Engineer: The target is a bacterial PHA accumulation regulator DNA-binding N-terminal domain-containing protein, with this sequence: MLEEKGTLPFGIERDGAVHRKYTLREQLVCDAIEVFDSDDAERAGKSDSFFGVCVMAQRLSVDGIPQEEITTALLMTMRQTDFNELAAADKRLEEKRRTFRGAAEAAAKAPDSVGEAGA

The starting design is an 88-residue minibinder: RDFRRRFFRRFSRRQLERLIRRFRRLILSFFRRRLSGEEFRIFRRKLFRLDERRLFLFFRYLVARNDDFFRYVIRSLARSRFFAYFLR

Backbone model:
């Protein structure tokens, strides 16, 4: 599973401590299902930006914050600069995904190269 | 994107809601070959939790965001009388 790690410029406060280290995993098809199986479904259907926040909450983990506390509501309170960092990480994931797909297609195209695995 | 918005505009909300069972079948058939057996079982279980309205929202999301799914839907509808009916 593809991931991007980074550091939030300001971070998320929890119990007097500020948490900045994050991991953002690639989006799964089931992430959208979870959004549409929630109380946020109608609002997410009307607003692409709100849907994006909901999916981000499914995909984000932050060191020191329990996963159940990483909610749409929490992300809606983030400083814009912190959210922009998450958007940048998402873009890096997309670039990494394209590179991975290209390499997998090239490998499939050369089926007789098994004997060269010792390089 | 303008084409995908126009696609939904050609179908009334009532017409799309009447097609909800077809939408679920289209989603399942599309992902059956694209997910592993375990991934597909989890996906299918979660998909069946959605009521009709939420399934429609998910279907609309897929059409807007997944180019392969959109092409799959257009091909499937083009072969059915439903698509021909709505083009009139």

How does it sit?

Analyst: Every structure and outcome here is computed, with nothing measured. The binder rests mainly on its third and fourth helices. Its Phe31, Phe43, Leu47, Leu50, Leu57, Phe58 and Tyr61 cover a hydrophobic target patch around Val29, Ile33 and Phe36. Alongside, binder Lys46, Arg49, Arg53 and Arg54 form salt bridges with an acidic rim of target Glu34, Asp37 and Glu42.

Engineer: What does Phe43Ile + Arg65His do to the binder? Phe43 touches target Val29, Cys30 and Ile33, while Arg65 has no stable partner.

Analyst: This variant is expected to be a stronger binder and becomes the working design. Ile43 keeps target Val29 and Cys30, His65 grazes target Asp48, and binder positions 43, 46 and 47 lose target Ile33. These contacts don't explain the gain.

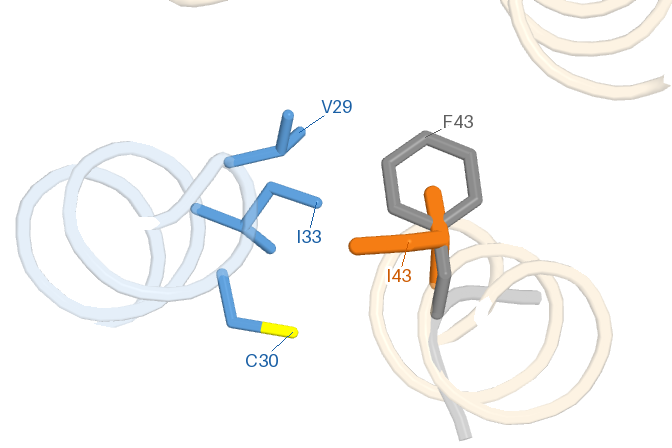
Phe43Ile is shown beside target Val29, Cys30 and Ile33, with the old side chain gray, the new one orange and target residues blue. Only one of the repeated predictions is pictured each time, with dashes for its possible hydrogen bonds; only those that persist from model to model count as bonds in the text.

Engineer: And Arg54Leu + Arg60Pro? Arg54 lies against target Phe36, pairs with Asp37 and hydrogen-bonds to the Ser38 backbone. Arg60 bonds to the backbone of target Gly45.

Analyst: A much weaker binder is expected, with no reliable placement on the target. Leucine cannot make arginine's polar contacts, and proline probably disrupts the fourth helix.

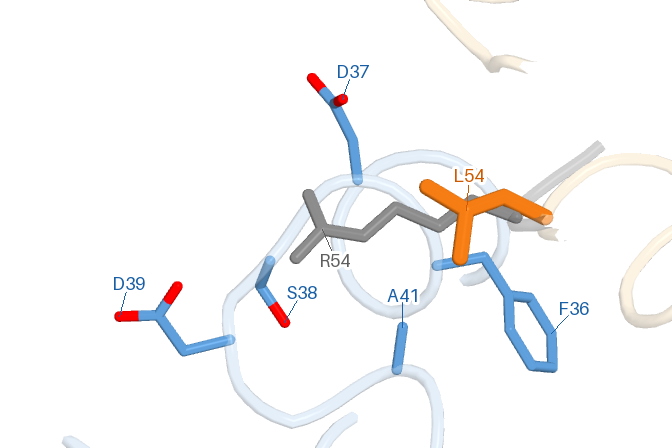
Arg54Leu is shown with target Phe36, Asp37 and Ser38.

Engineer: What about Arg49Val + Leu57Phe? Arg49 pairs with target Glu34 and Asp37, and Leu57 rests against target Phe36, Ala41 and Glu42.

Analyst: That is expected to be a far weaker binder. Val49 only brushes target Asp37, while Phe57 keeps leucine's partners and adds target Gly45. The lost salt bridges are a plausible cause, though the bulkier ring may contribute.

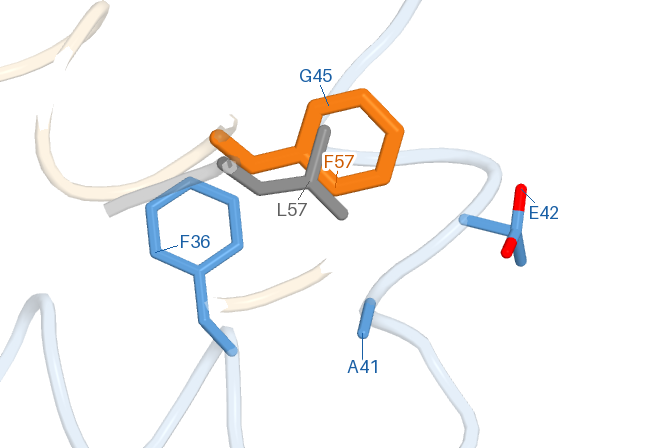
Leu57Phe appears among target Phe36, Ala41, Glu42 and Gly45.

Engineer: How does Arg49Leu + Arg54Ala + Leu57Phe + Phe58Leu fare? Both arginines pair with target Asp37, Leu57 touches target Phe36, and Phe58 covers target Ala32, Ile33 and Phe36.

Analyst: The expectation is a much weaker binder. No dependable arrangement emerges, possibly because two positive charges and a central aromatic contact change together.

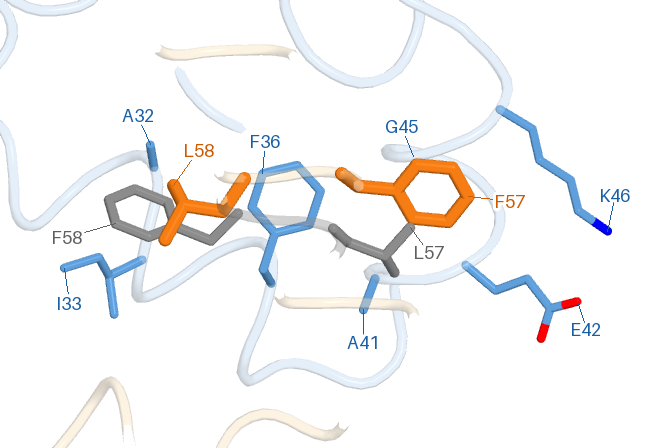
Leu57Phe + Phe58Leu is drawn with target Ala32, Ile33, Phe36 and Ala41.

Engineer: Take Arg54Val + Leu57Phe, where both original residues touch target Phe36.

Analyst: It too is expected to be a far weaker binder, and its position is uncertain. Valine cannot pair with target Asp37 and suits helices poorly, but Phe57 may share the blame.

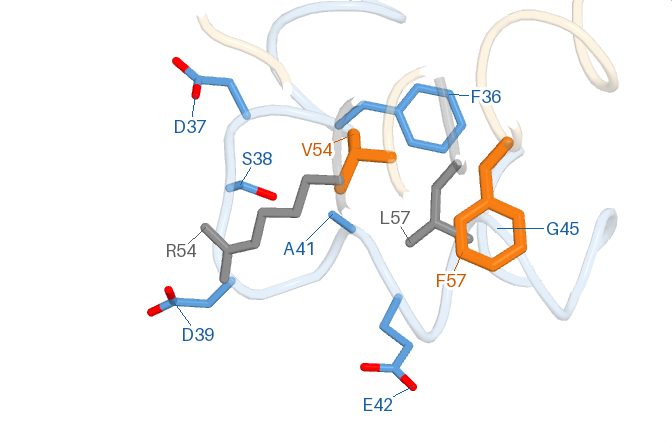
Arg54Val + Leu57Phe is shown near target Phe36, Asp37, Ala41 and Glu42.

Engineer: What happens with Ile43Phe + Phe58Leu? Ile43 contacts target Val29 and Cys30, and Phe58 contacts target Ala32, Ile33 and Phe36.

Analyst: The pair is expected to give a much weaker binder. Phe43 regains target Ile33 and Leu58 keeps the same neighbours, but binder Lys46 loses target Cys30, and binder Arg54 loses its salt bridge to target Asp37. Redistributing bulk may shift how the helices sit.

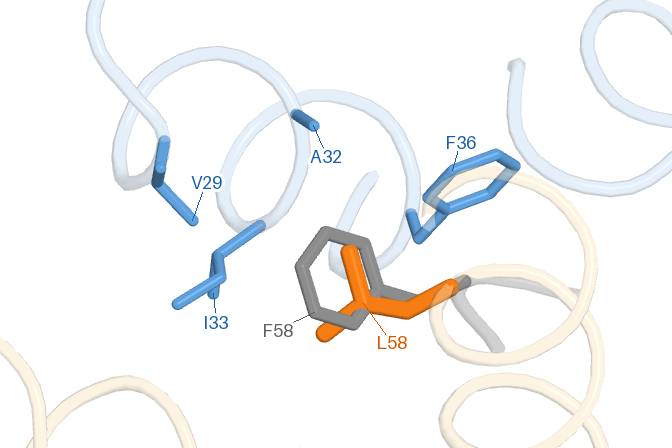
Phe58Leu faces target Val29, Ala32, Ile33 and Phe36.

Engineer: And Arg60Ser + Tyr61Phe? Arg60 bonds to the target's Gly45 backbone. Tyr61 hydrogen-bonds to target Gln27 and touches Ala32, Phe36 and Phe51.

Analyst: This one is expected to be a weaker binder. Phe61 preserves the ring contacts but lacks the hydroxyl, and Ser60 makes no lasting contact. Losing either hydrogen bond, or serine's lower helix preference, could account for it.

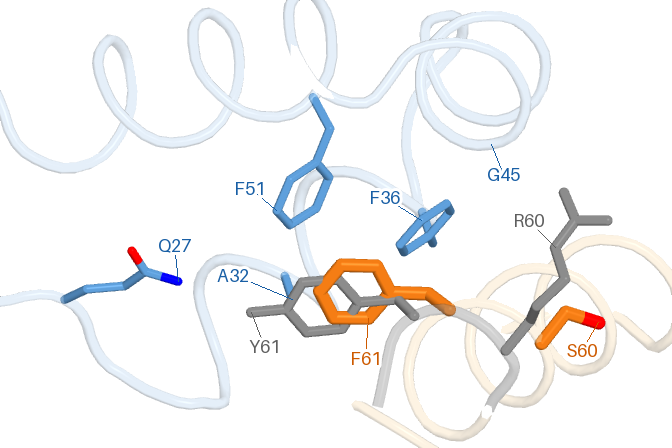
Arg60Ser + Tyr61Phe appears with target Gln27, Phe36, Gly45 and Phe51.

Engineer: Consider Lys46Glu + Leu50Asn + Arg53Trp + Leu57Ile. Lys46 and Arg53 pair with target Glu34 and Glu42 respectively, Leu50 touches target Ile33 and Asp37, and Leu57 touches target Phe36.

Analyst: A far weaker binder is expected, without a trustworthy docking position. Glu46 probably repels the acidic rim, and Asn50 removes hydrophobic cover, although the four effects cannot be separated.

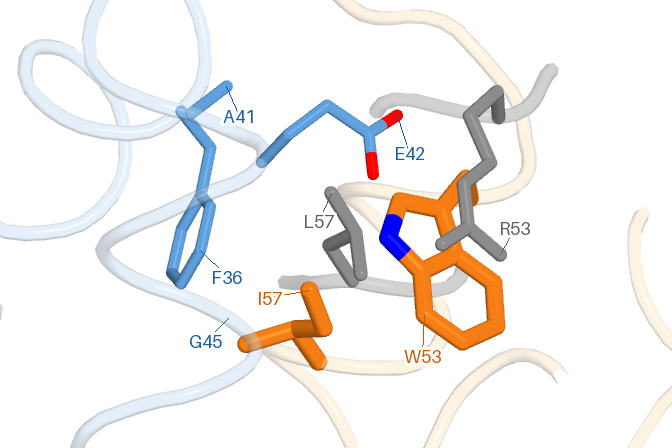
Arg53Trp + Leu57Ile is overlaid on the working design's pose, beside target Phe36, Ala41 and Glu42.

Engineer: What of Arg54Met + Leu57Val, replacing the residues that meet target Asp37 and Ala41 respectively?

Analyst: The variant is expected to be a much weaker binder, and it cannot be placed reliably. Methionine offers length without charge, and valine has less reach than leucine, so both may loosen the fit.

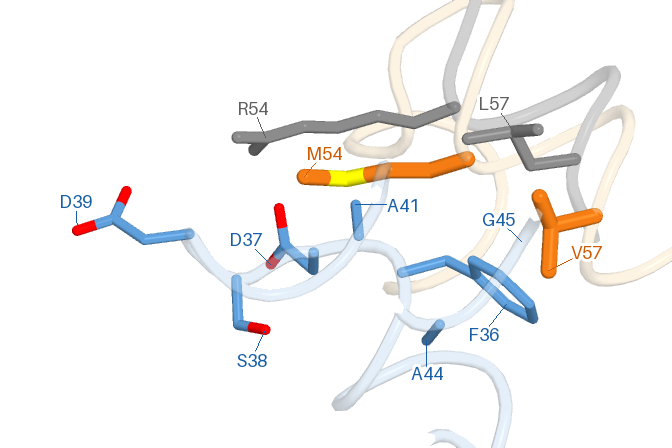
Arg54Met + Leu57Val is superimposed on the working design's pose, near target Phe36, Asp37 and Ala41.

Engineer: How about Phe31Lys + Leu50Ser + Arg53Pro + Phe58Asn? In order, the old residues touch target Val29, Ile33, Glu42 and Phe36.

Analyst: That combination is expected to be a far weaker binder. It has no settled placement, probably because three hydrophobic contacts turn polar while proline enters a helix.

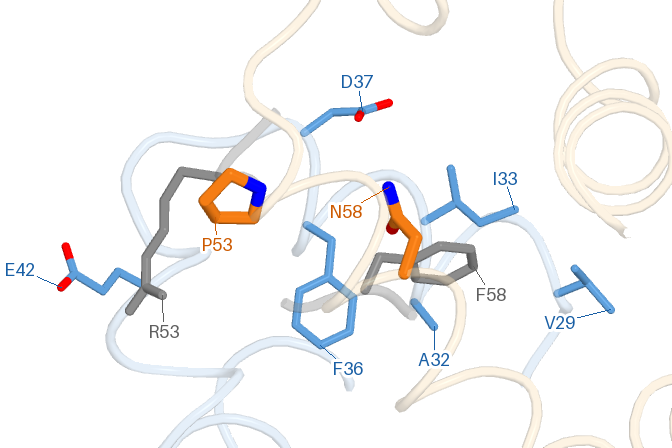
Arg53Pro + Phe58Asn is shown with target Ile33, Phe36 and Glu42.

Engineer: And Arg49Tyr + Arg54Gln, at the two arginines paired with target Asp37?

Analyst: Again, a much weaker binder is expected. Tyr49 finds no stable partner. Gln54 touches target Phe36 and bonds to its backbone, and binder Leu47 regains target Ile33. These neutral contacts apparently cannot replace the salt bridges.

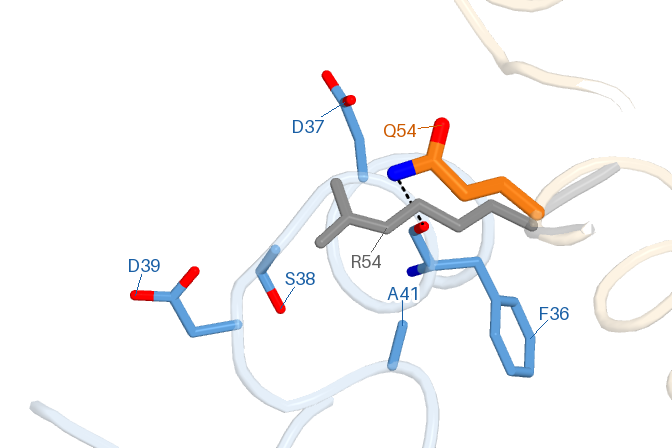
Arg54Gln sits beside target Phe36, Asp37 and Ser38.

Engineer: What does Leu50Phe + Arg54Tyr do? Leu50, in the loop between the contacting helices, touches target Ile33 and shares target Asp37 with Arg54.

Analyst: It is expected to make a far weaker binder, with no clear binding geometry. Two rings may crowd this spot, and neither complements the aspartate's charge.

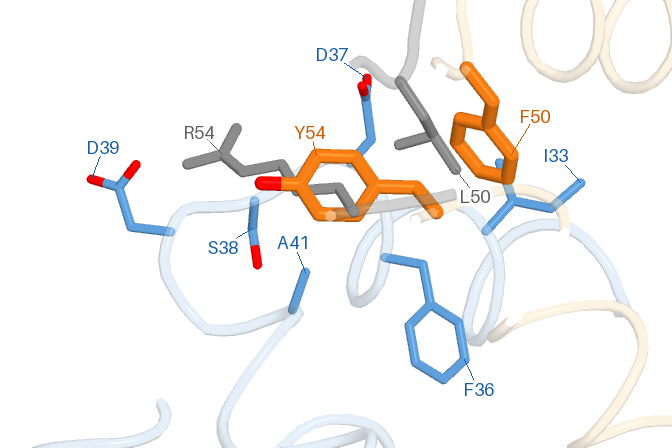
Leu50Phe + Arg54Tyr is drawn with target Ile33, Phe36 and Asp37.

Engineer: What about Arg1Ser + Tyr61His? Arg1 has no regular partner, while Tyr61 bonds to target Gln27 and touches Ala32, Phe36 and Phe51.

Analyst: This is expected to be a stronger binder, so both substitutions join the working design. His61 keeps only target Phe36 and Phe51, and binder His65 gains a hydrogen bond to target Asp48. The smaller ring may let the helix settle differently, though Ser1 could contribute. The bond to target Gln27 appears dispensable.

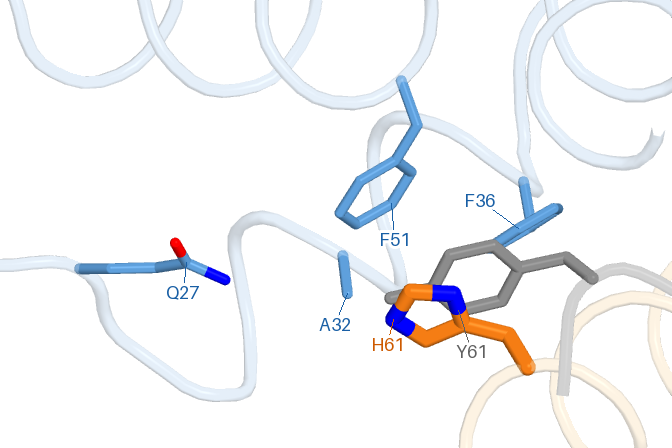
Tyr61His appears among target Gln27, Ala32, Phe36 and Phe51.

Engineer: From there, how does Ile42Phe + Arg49Tyr + Arg54Ser + Asp68Asn fare? Ile42 lacks a stable contact, Arg49 pairs with target Glu34 and Asp37, and Arg54 now pairs with target Asp37 and Asp39. Asp68 grazes target Asp112, Ser113 and Val114.

Analyst: The expected result is a much weaker binder. Phe42 reaches target Cys30 and Ser54 bonds to the target's Phe36 backbone, while Tyr49 and Asn68 hold nothing consistently. Binder Lys46 shifts toward target Ile33 and Asp37, which seemingly cannot compensate for both arginines.

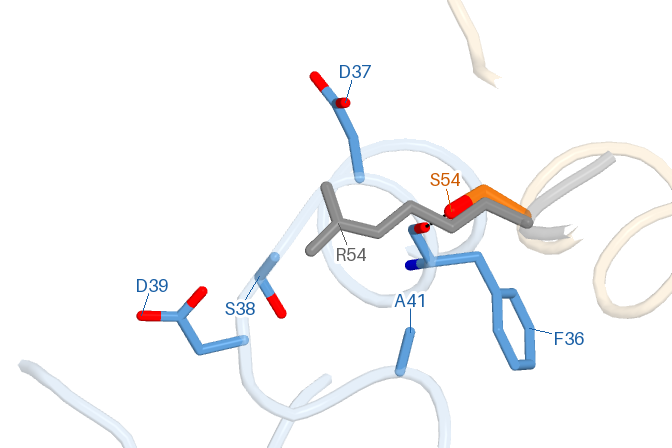
Arg54Ser is shown near target Phe36, Asp37 and Asp39.

Engineer: And Arg53Phe + Asp68Pro? Arg53 pairs with target Glu42, and Asp68, in the fifth helix, skims the target around Ser113.

Analyst: Together they are expected to give a far weaker binder. Phe53 lies against target Glu42, which also gains a hydrogen bond from binder Ser1. However, binder Lys46 and Leu50 lose packing against target Glu34 and Ile33, and binder Arg54 loses its salt bridge to target Asp37. Proline may distort the fold and displace these contacts.

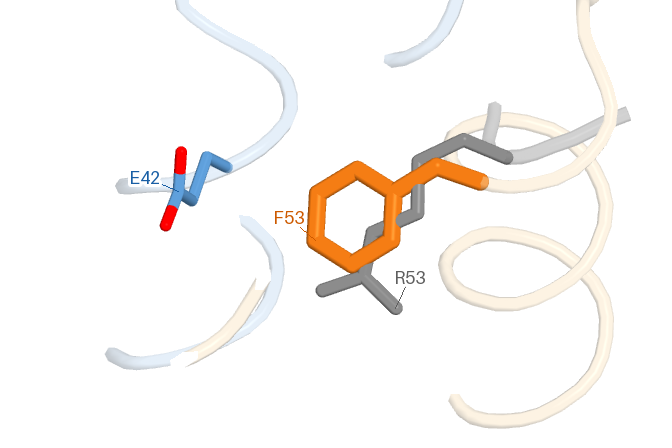
Arg53Phe is drawn beside target Glu42.

Engineer: Consider Arg54Ile + Phe58Tyr. Arg54 engages target Phe36 through Asp39, and Phe58 covers target Ala32, Ile33 and Phe36.

Analyst: A weaker binder is expected. Ile54 touches target Phe36 and Ala41, and Tyr58 keeps the ring's partners. Elsewhere, packing grows on target Val29 and Ile33, but binder Lys46, Arg49 and Leu57 each lose a contact. The added hydrophobic packing may partly offset the missing salt bridges.

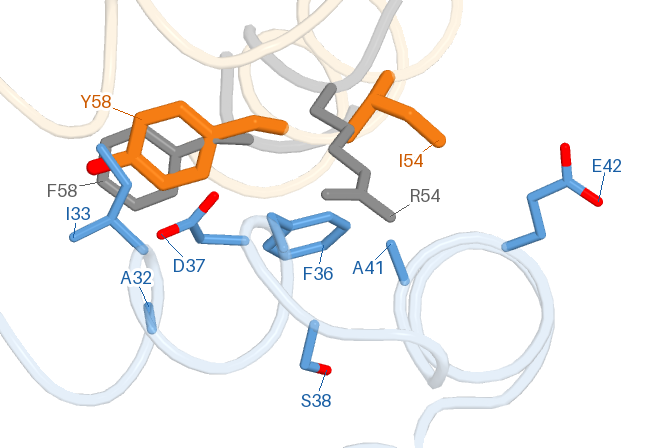
Arg54Ile + Phe58Tyr appears with target Ile33, Phe36, Asp37 and Ala41.

Engineer: What happens with Phe23Met + Leu35Val + Glu52Ala + Arg53Phe? Only Arg53 has a lasting contact, its salt bridge to target Glu42.

Analyst: This variant is expected to be a stronger binder and becomes the working design. Phe53 rests against target Glu42, binder Ser1 bonds to that glutamate, Val35 grazes target Val29, and binder Ile42 gains target Cys30. Met23 and Ala52 stay off the interface, though alanine may help by favoring the helix and removing negative charge. No single substitution earns the credit, but Phe53's presence here points toward Pro68 as the earlier problem.

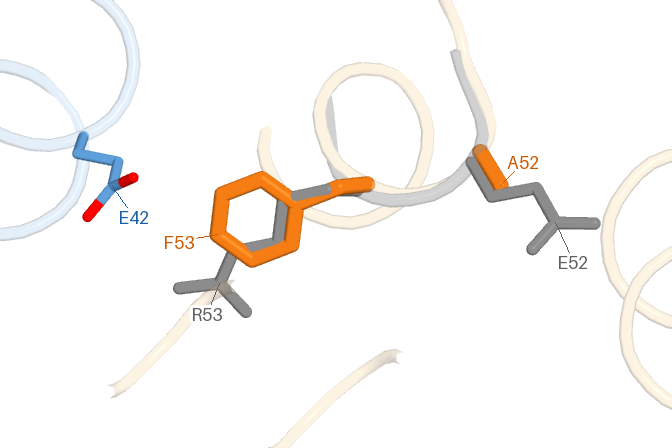
Glu52Ala + Arg53Phe is shown with target Glu42.

Engineer: And Arg4Glu + Leu47Phe + Arg54Tyr + Leu57Val? Arg4 and Leu47 lightly touch target Glu42 and Ile33 respectively. Arg54 pairs with target Asp37 and Asp39, and Leu57 meets target Phe36, Ala41 and Glu42.

Analyst: It is expected to be a much weaker binder, with no convincing placement. Losing positive charge near the acidic rim and shortening residue 57 are plausible causes.

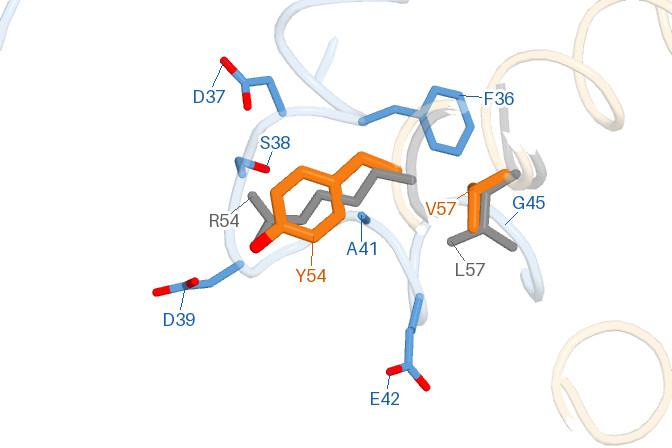
Arg54Tyr + Leu57Val is overlaid on the working design's pose, near target Phe36, Asp37, Asp39 and Glu42.

Engineer: Which design comes out best overall?

Analyst: The one carrying Arg1Ser + Phe23Met + Leu35Val + Phe43Ile + Glu52Ala + Arg53Phe + Tyr61His + Arg65His. It is expected to be a much stronger binder than the start, and its interface is confidently predicted. Its sequence is: SDFRRRFFRRFSRRQLERLIRRMRRLILSFFRRRVSGEEFRIIRRKLFRLDAFRLFLFFRHLVAHNDDFFRYVIRSLARSRFFAYFLR

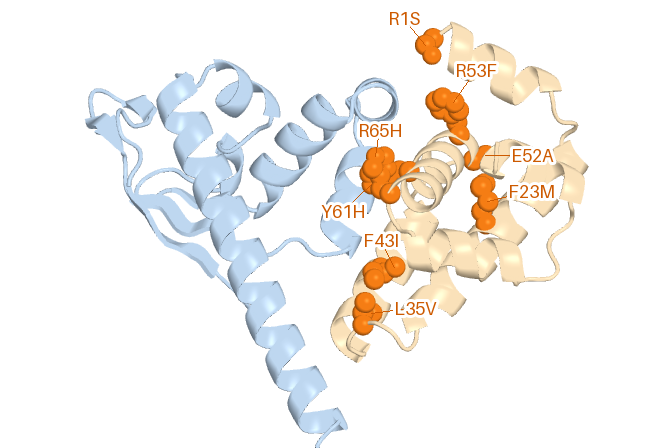
The whole final complex shows the target in pale blue and the binder in pale orange, with side chains that differ from the start as orange spheres.

Engineer: So what does this target want from a binder?

Analyst: The predictions favor a hydrophobic centre edged with positive charge. Binder Phe31, Ile42, Ile43, Leu50, Leu57 and Phe58 cover the target patch of Val29, Cys30, Ile33 and Phe36, with leucine preferred at 57 and an aromatic ring at 58. Long, basic side chains at binder positions 46, 49 and 54 meet target Glu34, Asp37 and Asp39. Arg54 looks especially valuable because it combines packing, salt bridges and a backbone hydrogen bond.

There is more freedom at the edges, where the favored design sets Phe53 against target Glu42, His61 against target Phe36 and Phe51, and His65 against target Asp48. The predictions disfavor replacing binder Arg49 or Arg54, facing the rim with acidic residues, making the hydrophobic centre polar, and putting proline in helices. Because every variant combines substitutions, each of these preferences remains an inference.